A tryptophan near the start of the target chain was the only aromatic residue at the binding site, which otherwise offered aliphatic side chains among lysines and polar groups. The target was a hemerythrin family protein from Clostridium, and the binder was a 71-residue minibinder with two helices. Every structure and binding outcome here was computed, and none was measured.

Target sequence: MILIWDDNFTTGIDSIDNHHKELFLLINKSLQAMKKGKQTMDIISSLDYLEKHVIEHFKEEEEIQKNNSYPNYTLQHIQHEQFKKELKDLKRTFATSGASTLFIINAQKSISSWWVNHISNMDKDFGRFLLEKTIIDEPIKIQN

Starting binder sequence: KKTFKEEQLELLREDKENLLNLMAKYGREAGEEIKKIGLSPELRKEITKGFKDFISEYEYAERLEKRVKKQ

The predicted pose of the binder on its target:
């Protein structure tokens, strides 16, 4: 299913929330290119662009987590590596065998489910951790 | 310049059109498979599930479009 932002995805950390909104648009554009049957090279180029932004987002998020001693950093990192592998596997499928119509719908379901679960279970927990830290100790160091 | 809401509505409208086109392509692929190997009970079940998956995605996009318009 297509990723559509609503306020239930809000972590409370503005930089993270803005990056998620932009990533949702990029993910949807890549999924639409697949569903439109664009040429293989156009689909791979779209996925490369998405992958670059995903990697940058995960890196920034993990830096904030490490700088603030987030207890669940390792689980965050493991999930981030799993998604990066999913993108690489997706690109390989388009580059080698091509994708059936059912494969495209299943890829959309998998990618969307991953982001919904990751934000709901991991990134909102991280946002809650940062807000509690700010109340108790000192301002959160977030790099833009 | 489009707002974030307007971009999401445009993506939803485009998604519905793409799902209809993809479902039509799926139907042609299914017809070709039936001509090649015949229609077994197993193949019929598989093809029916595929159409249900496309319909489910289309109906979901319609529900999201209504939700986004209300925001």
């Amino acid at each position: 299913m297509i990723l559509i932002w609503d306020d239930n995805f809000t972590t409370g950390i503005d930089s993270i929330d803005n990056h998620h909104k932009e990533l949702f648009l990029l993910i949807n554009k890549s999924l639409q290119a697949m569903k439109k049957g664009k040429q293989t090279m156009d689909i791979i180029s779209s996925l490369d662009y998405l992958e670059k932004h995903v990697i940058e987002h995960f890196k920034e998020e993990e830096e904030i987590q490490k700088n603030n001693s987030y207890p669940n950093y390792t689980l965050q990192h493991i999930q981030h590596e799993q998604f990066k592998k999913e993108l690489k596997d997706l690109k390989r499928t388009f580059a080698t065998s091509g994708a059936s119509t059912l494969f495209i719908i299943n890829a959309q379901k998998s990618i969307s489910s991953w982001w919904v679960n990751h934000i709901s279970n991991m990134d909102k927990d991280f946002g809650r951790f940062l807000l509690e830290k700010t109340i108790i100790d000192e301002p959160i160091k977030i790099q833009n | 310049k489009k707002t974030f809401k307007e971009e999401q509505l445009e993506l939803l409208r485009e998604d519905k059109e793409n799902l209809l086109n993809l479902m039509a392509k799926y139907g042609r692929e299914a017809g070709e498979e039936i001509k090649k190997i015949g229609l077994s009970p197993e193949l019929r079940k598989e093809i029916t599930k595929g159409f249900k998956d496309f319909i489910s995605e289309y109906e979901y996009a319609e529900r999201l479009e209504k939700r986004v318009k209300k925001q």

In the starting model, the binder's first helix ran from target Trp5 and Ile4, past target Gln32, Lys35 and Lys36, to target Thr101 and Leu102. Its second helix returned across target Ile105, Gln108 and Lys109 toward the target's N-terminus. Each step was built on, and compared with, the baseline, meaning the best design up to that point.

## Step 1: Leu12→Pro and Phe54→Asp

Binder Leu12 had rested against target Ile4, and binder Phe54 against target Thr101, Leu102 and Ile105. With Leu12→Pro and Phe54→Asp, predicted affinity decreased sharply, and both were discarded. The variant could not be placed reliably on the target. Proline probably disrupted the first helix, while aspartate brought a charge to a largely hydrophobic patch; either could have been enough.

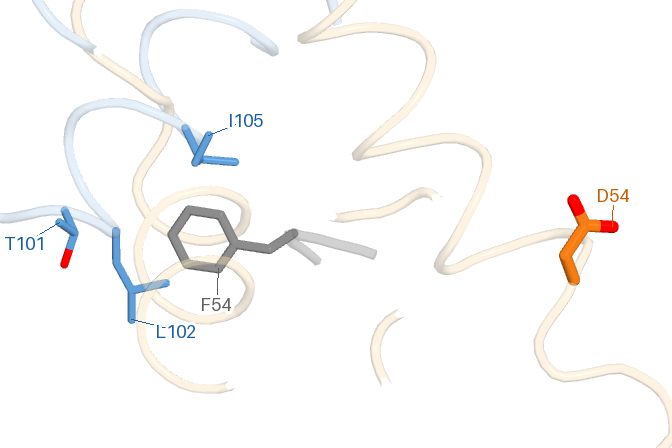
Phe54→Asp, with the variant laid onto the earlier pose, showing the old side chain in gray, the new one in orange, and target Thr101, Leu102 and Ile105 in blue. In every panel, a dashed line is a polar contact in that particular model; a bond that most other predictions lack is treated as absent in the text.

## Step 2: Phe4→Trp and Asp15→His

Binder Phe4 had touched target Trp5, Lys21 and Leu25, while binder Asp15 met target Ile2, hydrogen-bonded to Gln32 and formed a salt bridge with Lys35. Per the model, Phe4→Trp with Asp15→His probably lowered affinity a great deal, so the baseline stood.

Tryptophan kept the same neighbors. Histidine still reached target Ile2 and Lys35, but lost Gln32 and traded the salt bridge for a hydrogen bond. Binder Gln8 and Leu11 also lost contacts, suggesting that one or both larger side chains unsettled the helix.

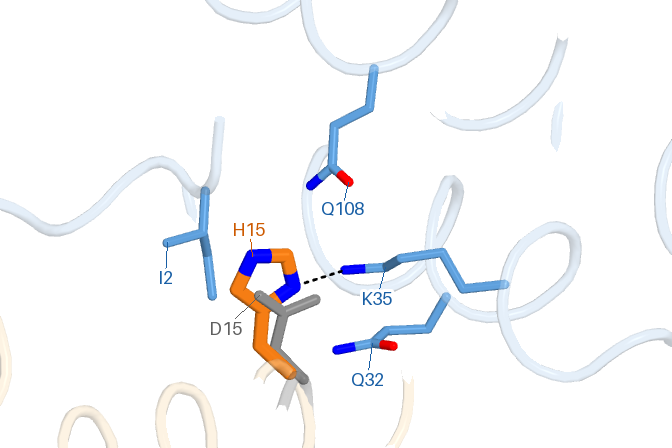
Asp15→His beside target Ile2, Gln32, Lys35 and Gln108.

## Step 3: Phe4→Arg

Phe4→Arg removed the binder ring lying against target Trp5, Lys21 and Leu25. Its predicted effect was to leave binding about as it was, and it was not kept. Arginine sat near the like charge of target Lys21, and binder Gln8 lost its hold on target Trp5. New packing elsewhere, including binder Leu19 against target Ile105, may have compensated.

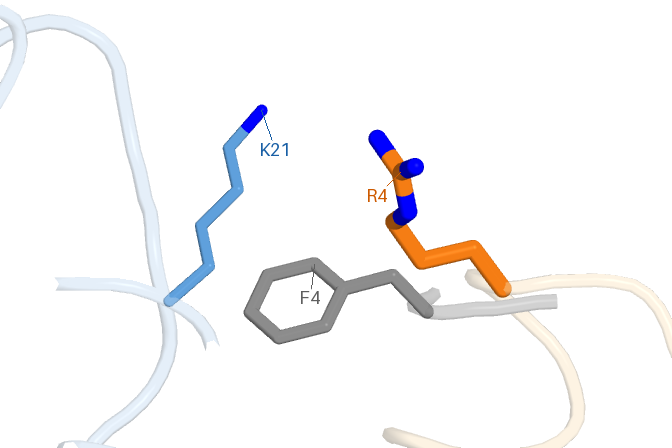
Phe4→Arg near target Lys21, with the old binder laid onto the new pose.

## Step 4: Asp15→Gln

Asp15→Gln neutralized the binder residue that had contacted target Ile2, Gln32 and Lys35. In this binder it was a neutral change for modelled binding, and aspartate stayed. Glutamine remained against target Ile2 and hydrogen-bonded to Lys35 and Gln108, while binder Glu57 swapped target Gln108 for a salt bridge with target Lys109. These polar contacts apparently made up for the lost charge pair.

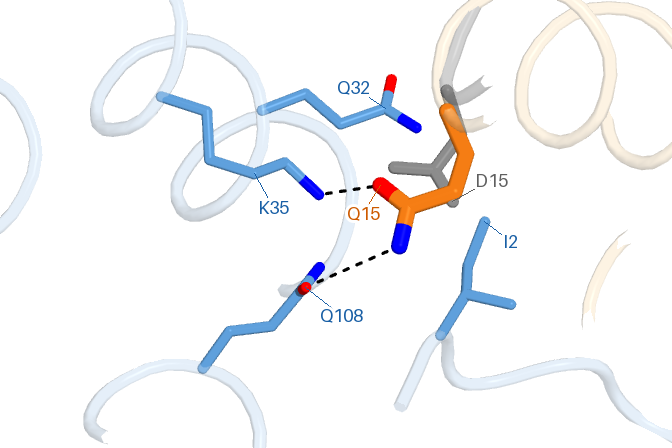
Asp15→Gln among target Ile2, Gln32, Lys35 and Gln108.

## Step 5: Phe54→Leu

Phe54→Leu put a smaller hydrophobic residue where the binder's ring had met target Thr101, Leu102 and Ile105. Once it was introduced, the predicted interaction strengthened greatly, and this variant became the baseline.

Leucine kept target Thr101 and Ile105 but gave up Leu102. Nearby, binder Lys25 gained a hydrogen bond to the backbone of target Ala99, and binder Tyr26 and Glu29 settled against target Thr101 and Ser100, respectively. The smaller side chain plausibly let the first helix fit this loop and helix end more closely.

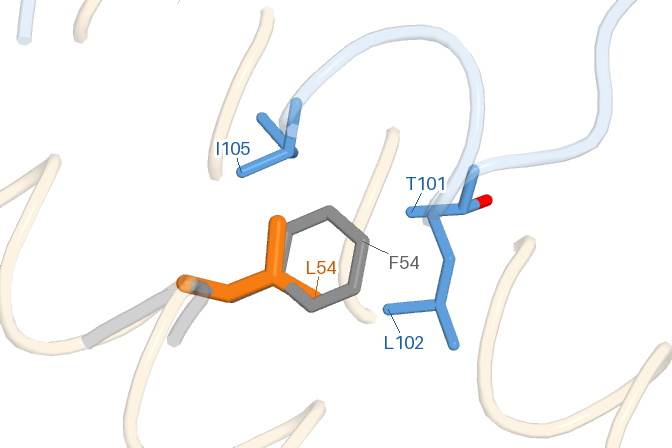
Phe54→Leu with target Thr101, Leu102 and Ile105.

## Step 6: Gln8→Ile

Binder Gln8 had lain against target Ile4 and Trp5, hydrogen-bonding to the latter's backbone. For the Gln8→Ile variant, computed affinity stayed about level with the baseline, which was retained. Isoleucine touched target Ile4 and Leu25, so hydrophobic packing may have offset the hydrogen bond that it could not make.

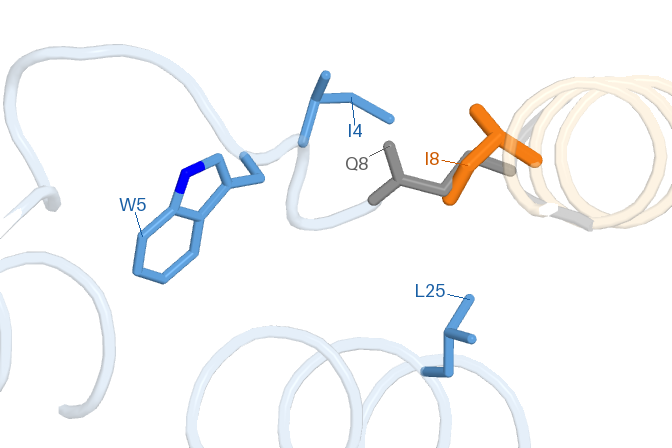
Gln8→Ile beside target Ile4, Trp5 and Leu25.

## Step 7: Lys1→Ser and Glu59→Arg

Lys1→Ser changed the binder's N-terminus and Glu59→Arg its second helix, at positions with no steady target contact. The variant's predicted affinity was roughly maintained, and neither substitution was adopted. The new residues also made no lasting contact, which probably explained why even a charge reversal mattered little.

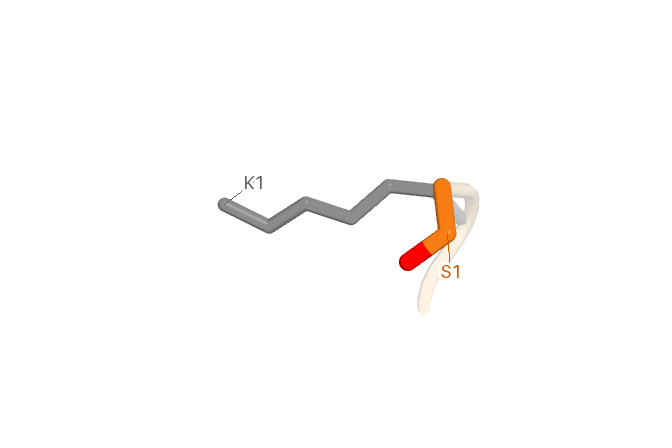
Lys1→Ser, with no target residue close enough to be drawn.

## Step 8: Leu19→Pro and Val68→Ile

Binder Leu19 had only grazed target Ile105, as binder Val68 had target Ile4. According to the model, Leu19→Pro with Val68→Ile probably lowered affinity severely, and the pair was dropped.

Isoleucine packed against target Ile4, but proline made no steady contact, and binder Asn18 and Glu57 lost their hydrogen bonds to target Gln32 and Gln108. Proline lacks the backbone amide hydrogen needed in the middle of a helix, making it the likelier cause, although it was not tested alone.

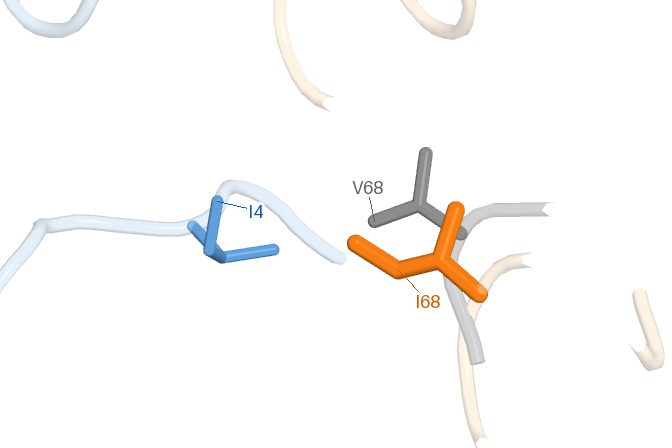
Val68→Ile next to target Ile4.

## Step 9: Glu29→Asp

Glu29→Asp shortened a binder side chain that had touched target Ser100 and hydrogen-bonded to both the backbone and side chain of target Thr101. What it did to predicted binding was weaken it, so glutamate stayed. Of those contacts, aspartate kept only the side-chain bond, and binder Lys25 lost its bond to target Ala99. With the charge unchanged, insufficient reach was the likely problem.

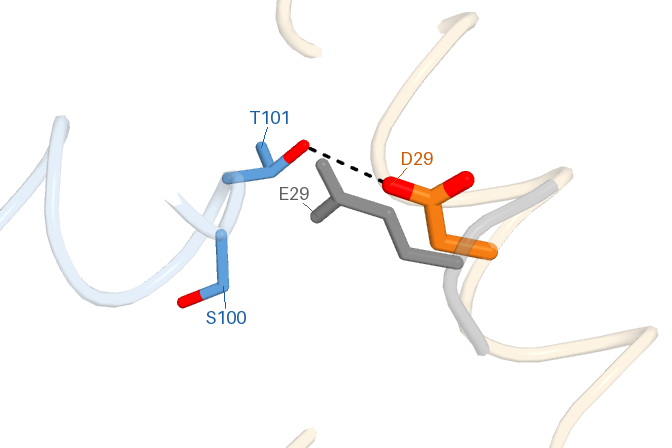
Glu29→Asp beside target Ser100 and Thr101.

## Step 10: Asp15→Glu and Asn18→Asp

Binder Asp15 had touched target Ile2 and paired with target Lys35; binder Asn18 had hydrogen-bonded to target Gln32 and lain along target Lys35 and Lys36. Introduced together, Asp15→Glu and Asn18→Asp were an improvement for modelled binding, and both joined Leu54 in the baseline.

Glutamate kept the earlier contacts and added a hydrogen bond to target Gln108. Aspartate gave up target Gln32, which binder Glu14 picked up, and formed a salt bridge with target Lys36. Longer reach and a closer charge match to the lysines may both have helped, but their contributions were not separated.

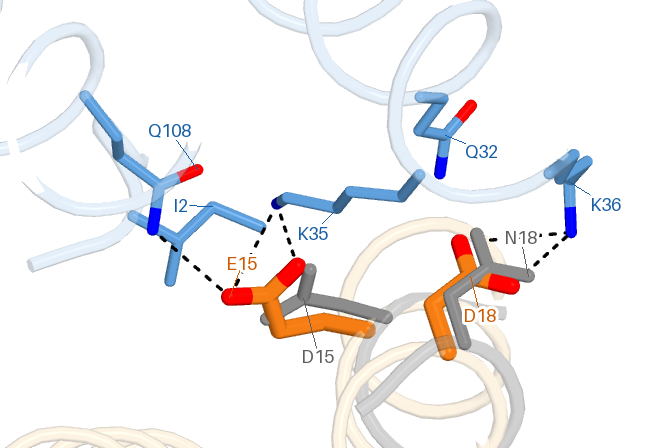
Asp15→Glu and Asn18→Asp with target Ile2, Gln32, Lys35, Lys36 and Gln108.

## Step 11: Leu11→Phe

Leu11→Phe enlarged a first-helix binder residue that had rested on target Ile4. Once it was introduced, the computed interaction weakened, and leucine was retained. The ring reached target Ile2, Leu25, Asn28, Lys29 and Gln32, yet binder Glu15 and Glu57 both lost their hydrogen bonds to target Gln108. Accommodating its bulk may have cost more than the wider contact repaid.

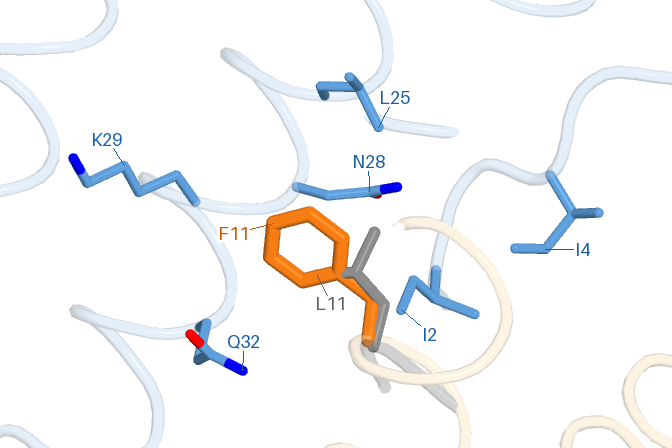
Leu11→Phe among target Ile2, Ile4, Leu25, Asn28, Lys29 and Gln32.

## Step 12: Asp53→Leu and Leu64→Met

On the binder's second helix, Asp53 had formed a salt bridge with target Lys109, and Leu64 had touched target Ile4. With Asp53→Leu and Leu64→Met, predicted affinity stayed about level, and the baseline was unchanged. The new leucine lay against target Ile105 and Lys109, perhaps replacing the charge pair with comparable packing, while methionine kept the contact with target Ile4.

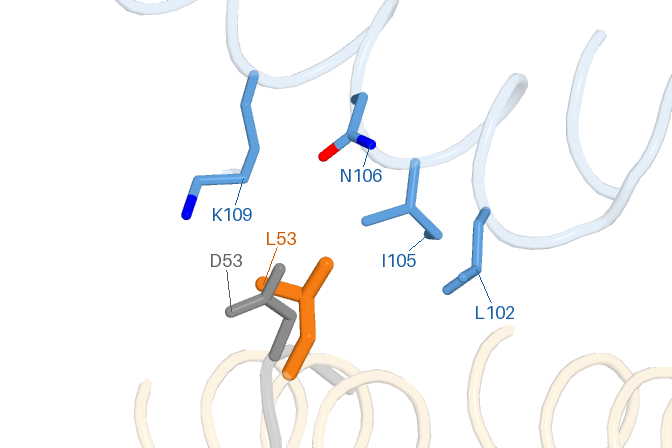
Asp53→Leu near target Leu102, Ile105, Asn106 and Lys109.

## Step 13: Leu11→Glu

Leu11→Glu placed a charge where the binder had packed against target Ile4. The variant's predicted affinity decreased, and it was set aside. Glutamate instead touched and hydrogen-bonded to target Asn28, apparently a poor exchange for hydrophobic contact. Like phenylalanine, it lost target Ile4, suggesting that a moderately sized aliphatic residue suited this position.

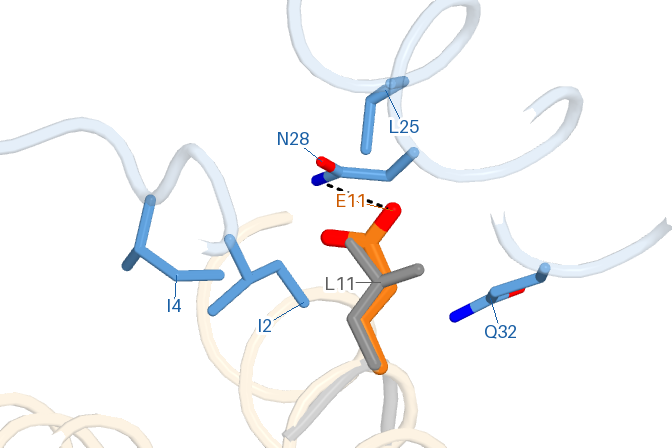
Leu11→Glu with target Ile2, Ile4, Leu25, Asn28 and Gln32.

## Step 14: Glu7→Lys

Glu7→Lys reversed the charge of a first-helix binder residue that had no steady target contact in the baseline. Per the model, it probably lowered affinity, and it was not carried forward. Lysine lay against target Leu25, while binder Glu14 and Glu57 lost hydrogen bonds to target Gln32 and Gln108. Added positive charge may have been unwelcome at this lysine-rich site, though no direct repulsion appeared.

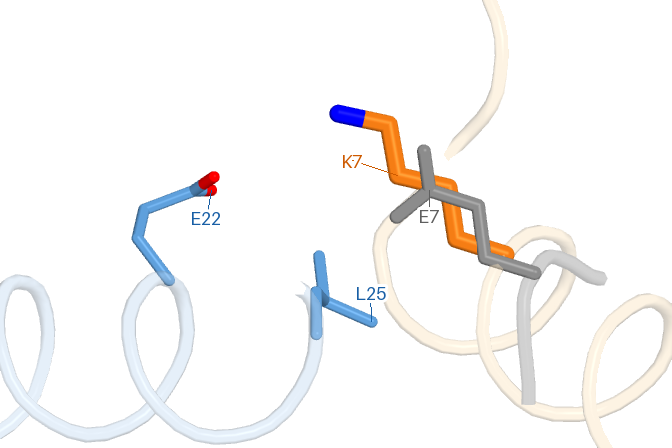
Glu7→Lys near target Glu22 and Leu25.

## Step 15: Lys25→Arg and Lys69→Glu

Binder Lys25 had hydrogen-bonded to the backbone of target Ala99, whereas binder Lys69 had no lasting contact. The predicted effect of Lys25→Arg with Lys69→Glu was to weaken binding, so both lysines stayed. Arginine only brushed target Gly37, Ala99, Thr101 and Ile104, and glutamate found no steady partner. The lost backbone bond was the more direct explanation, but an effect of the charge reversal could not be excluded.

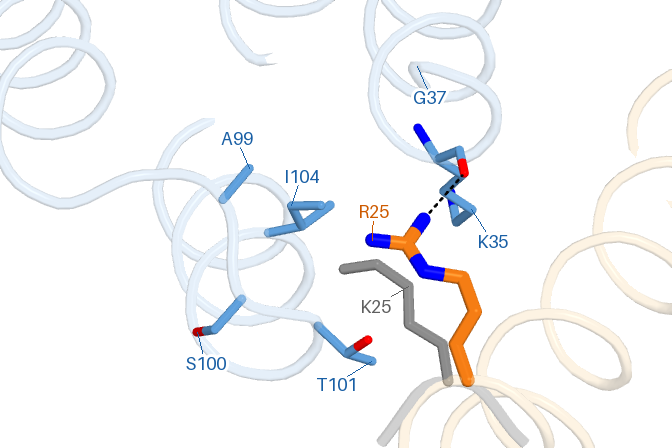
Lys25→Arg among target Lys35, Gly37, Ala99, Ser100, Thr101 and Ile104.

## Step 16: Lys36→Ala

Lys36→Ala trimmed the binder's own Lys36, a first-helix residue without a steady target contact. It was a neutral change for predicted binding and was not adopted. Alanine likewise made no lasting contact, as expected for a position outside the interface. Binder Glu14 gained a salt bridge with the target's Lys36, without evident benefit.

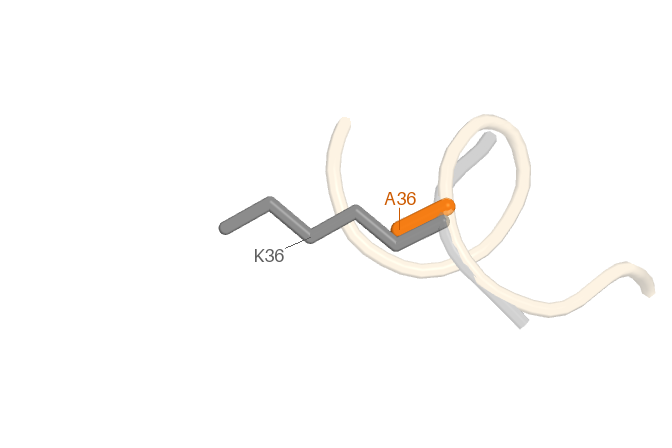
Binder Lys36→Ala, with no target residue near enough to be drawn.

## Step 17: Tyr60→Leu

Tyr60→Leu replaced a ring on the binder's second helix that had covered target Met1 and Ile2. Once it was introduced, the modelled interaction persisted largely unaltered, and tyrosine stayed. Leucine retained only target Met1, suggesting that the ring and its additional contact contributed little.

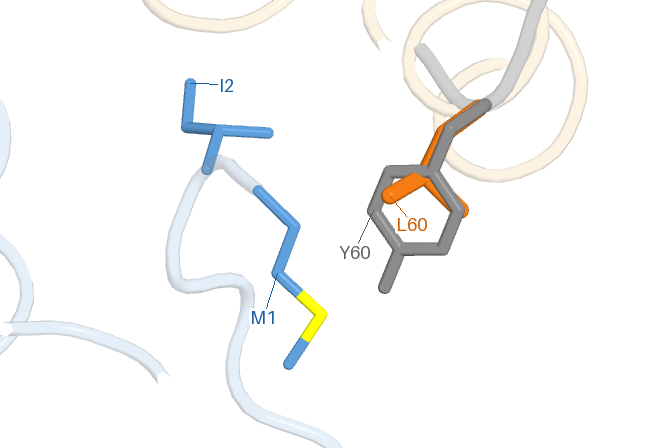
Tyr60→Leu beside target Met1 and Ile2.

## Step 18: Leu12→Val

Leu12→Val shortened a first-helix binder residue that had packed against target Ile4. Predicted affinity fell far below the baseline, and leucine was kept. Valine still touched target Ile4, although binder Leu11 no longer did, and hydrogen bonds to target Gln32 and Gln108 were lost. The same losses accompanied the neutral result in step 12, so the contacts did not explain so large a drop. Valine's shorter reach and lower helix propensity were possible causes.

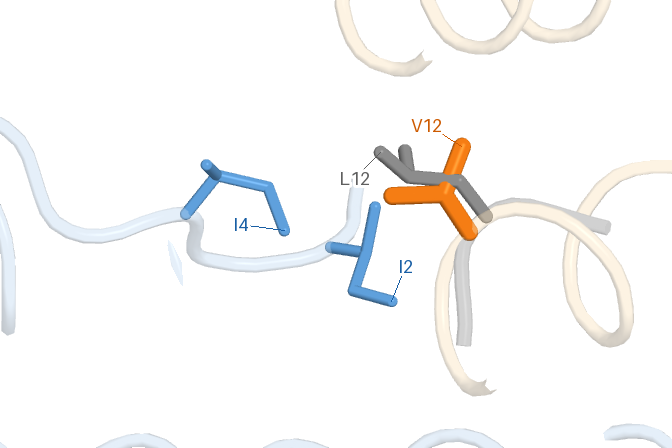
Leu12→Val next to target Ile2 and Ile4.

## The final design and what the predictions favored

The best design overall came from step 10 and carried Asp15→Glu, Asn18→Asp and Phe54→Leu. It was predicted to bind far better than the starting binder, with a confidently modelled interface.

Final binder sequence: KKTFKEEQLELLREEKEDLLNLMAKYGREAGEEIKKIGLSPELRKEITKGFKDLISEYEYAERLEKRVKKQ

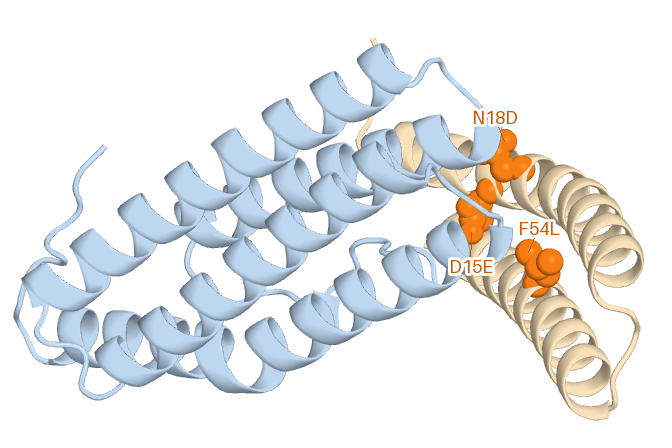
The whole final complex, with the target in pale blue, the binder in pale orange and the side chains that differ from the start as orange spheres.

Around target Ala99 to Ile105, the predictions clearly favored leucine over phenylalanine at binder position 54, with binder Leu22 and Tyr26 packing nearby. Binder position 29 did better with glutamate, long enough to reach the backbone of target Thr101. Lysine seemed preferable at binder position 25, though that evidence came from a paired substitution.

Opposite target Lys35 and Lys36, the predictions favored the acidic combination of binder Glu15 and Asp18, with binder Glu15 and Glu57 both hydrogen-bonding to target Gln108. Over target Ile4, they favored leucines at binder positions 11 and 12. Binder positions 4, 8, 53, 60 and 64 also touched the target, but each tolerated at least one replacement.

The changes to avoid, on these predictions, were an aromatic or acidic residue at binder position 11, valine at 12, aspartate at 29 and lysine at 7. Paired substitutions also argued against proline within the binder's first helix, and against combining tryptophan at 4 with histidine at 15. Overall, the models favored intact helices, leucine-sized groups on the target's hydrophobic patches, and polar side chains long enough to reach its lysines and exposed backbone.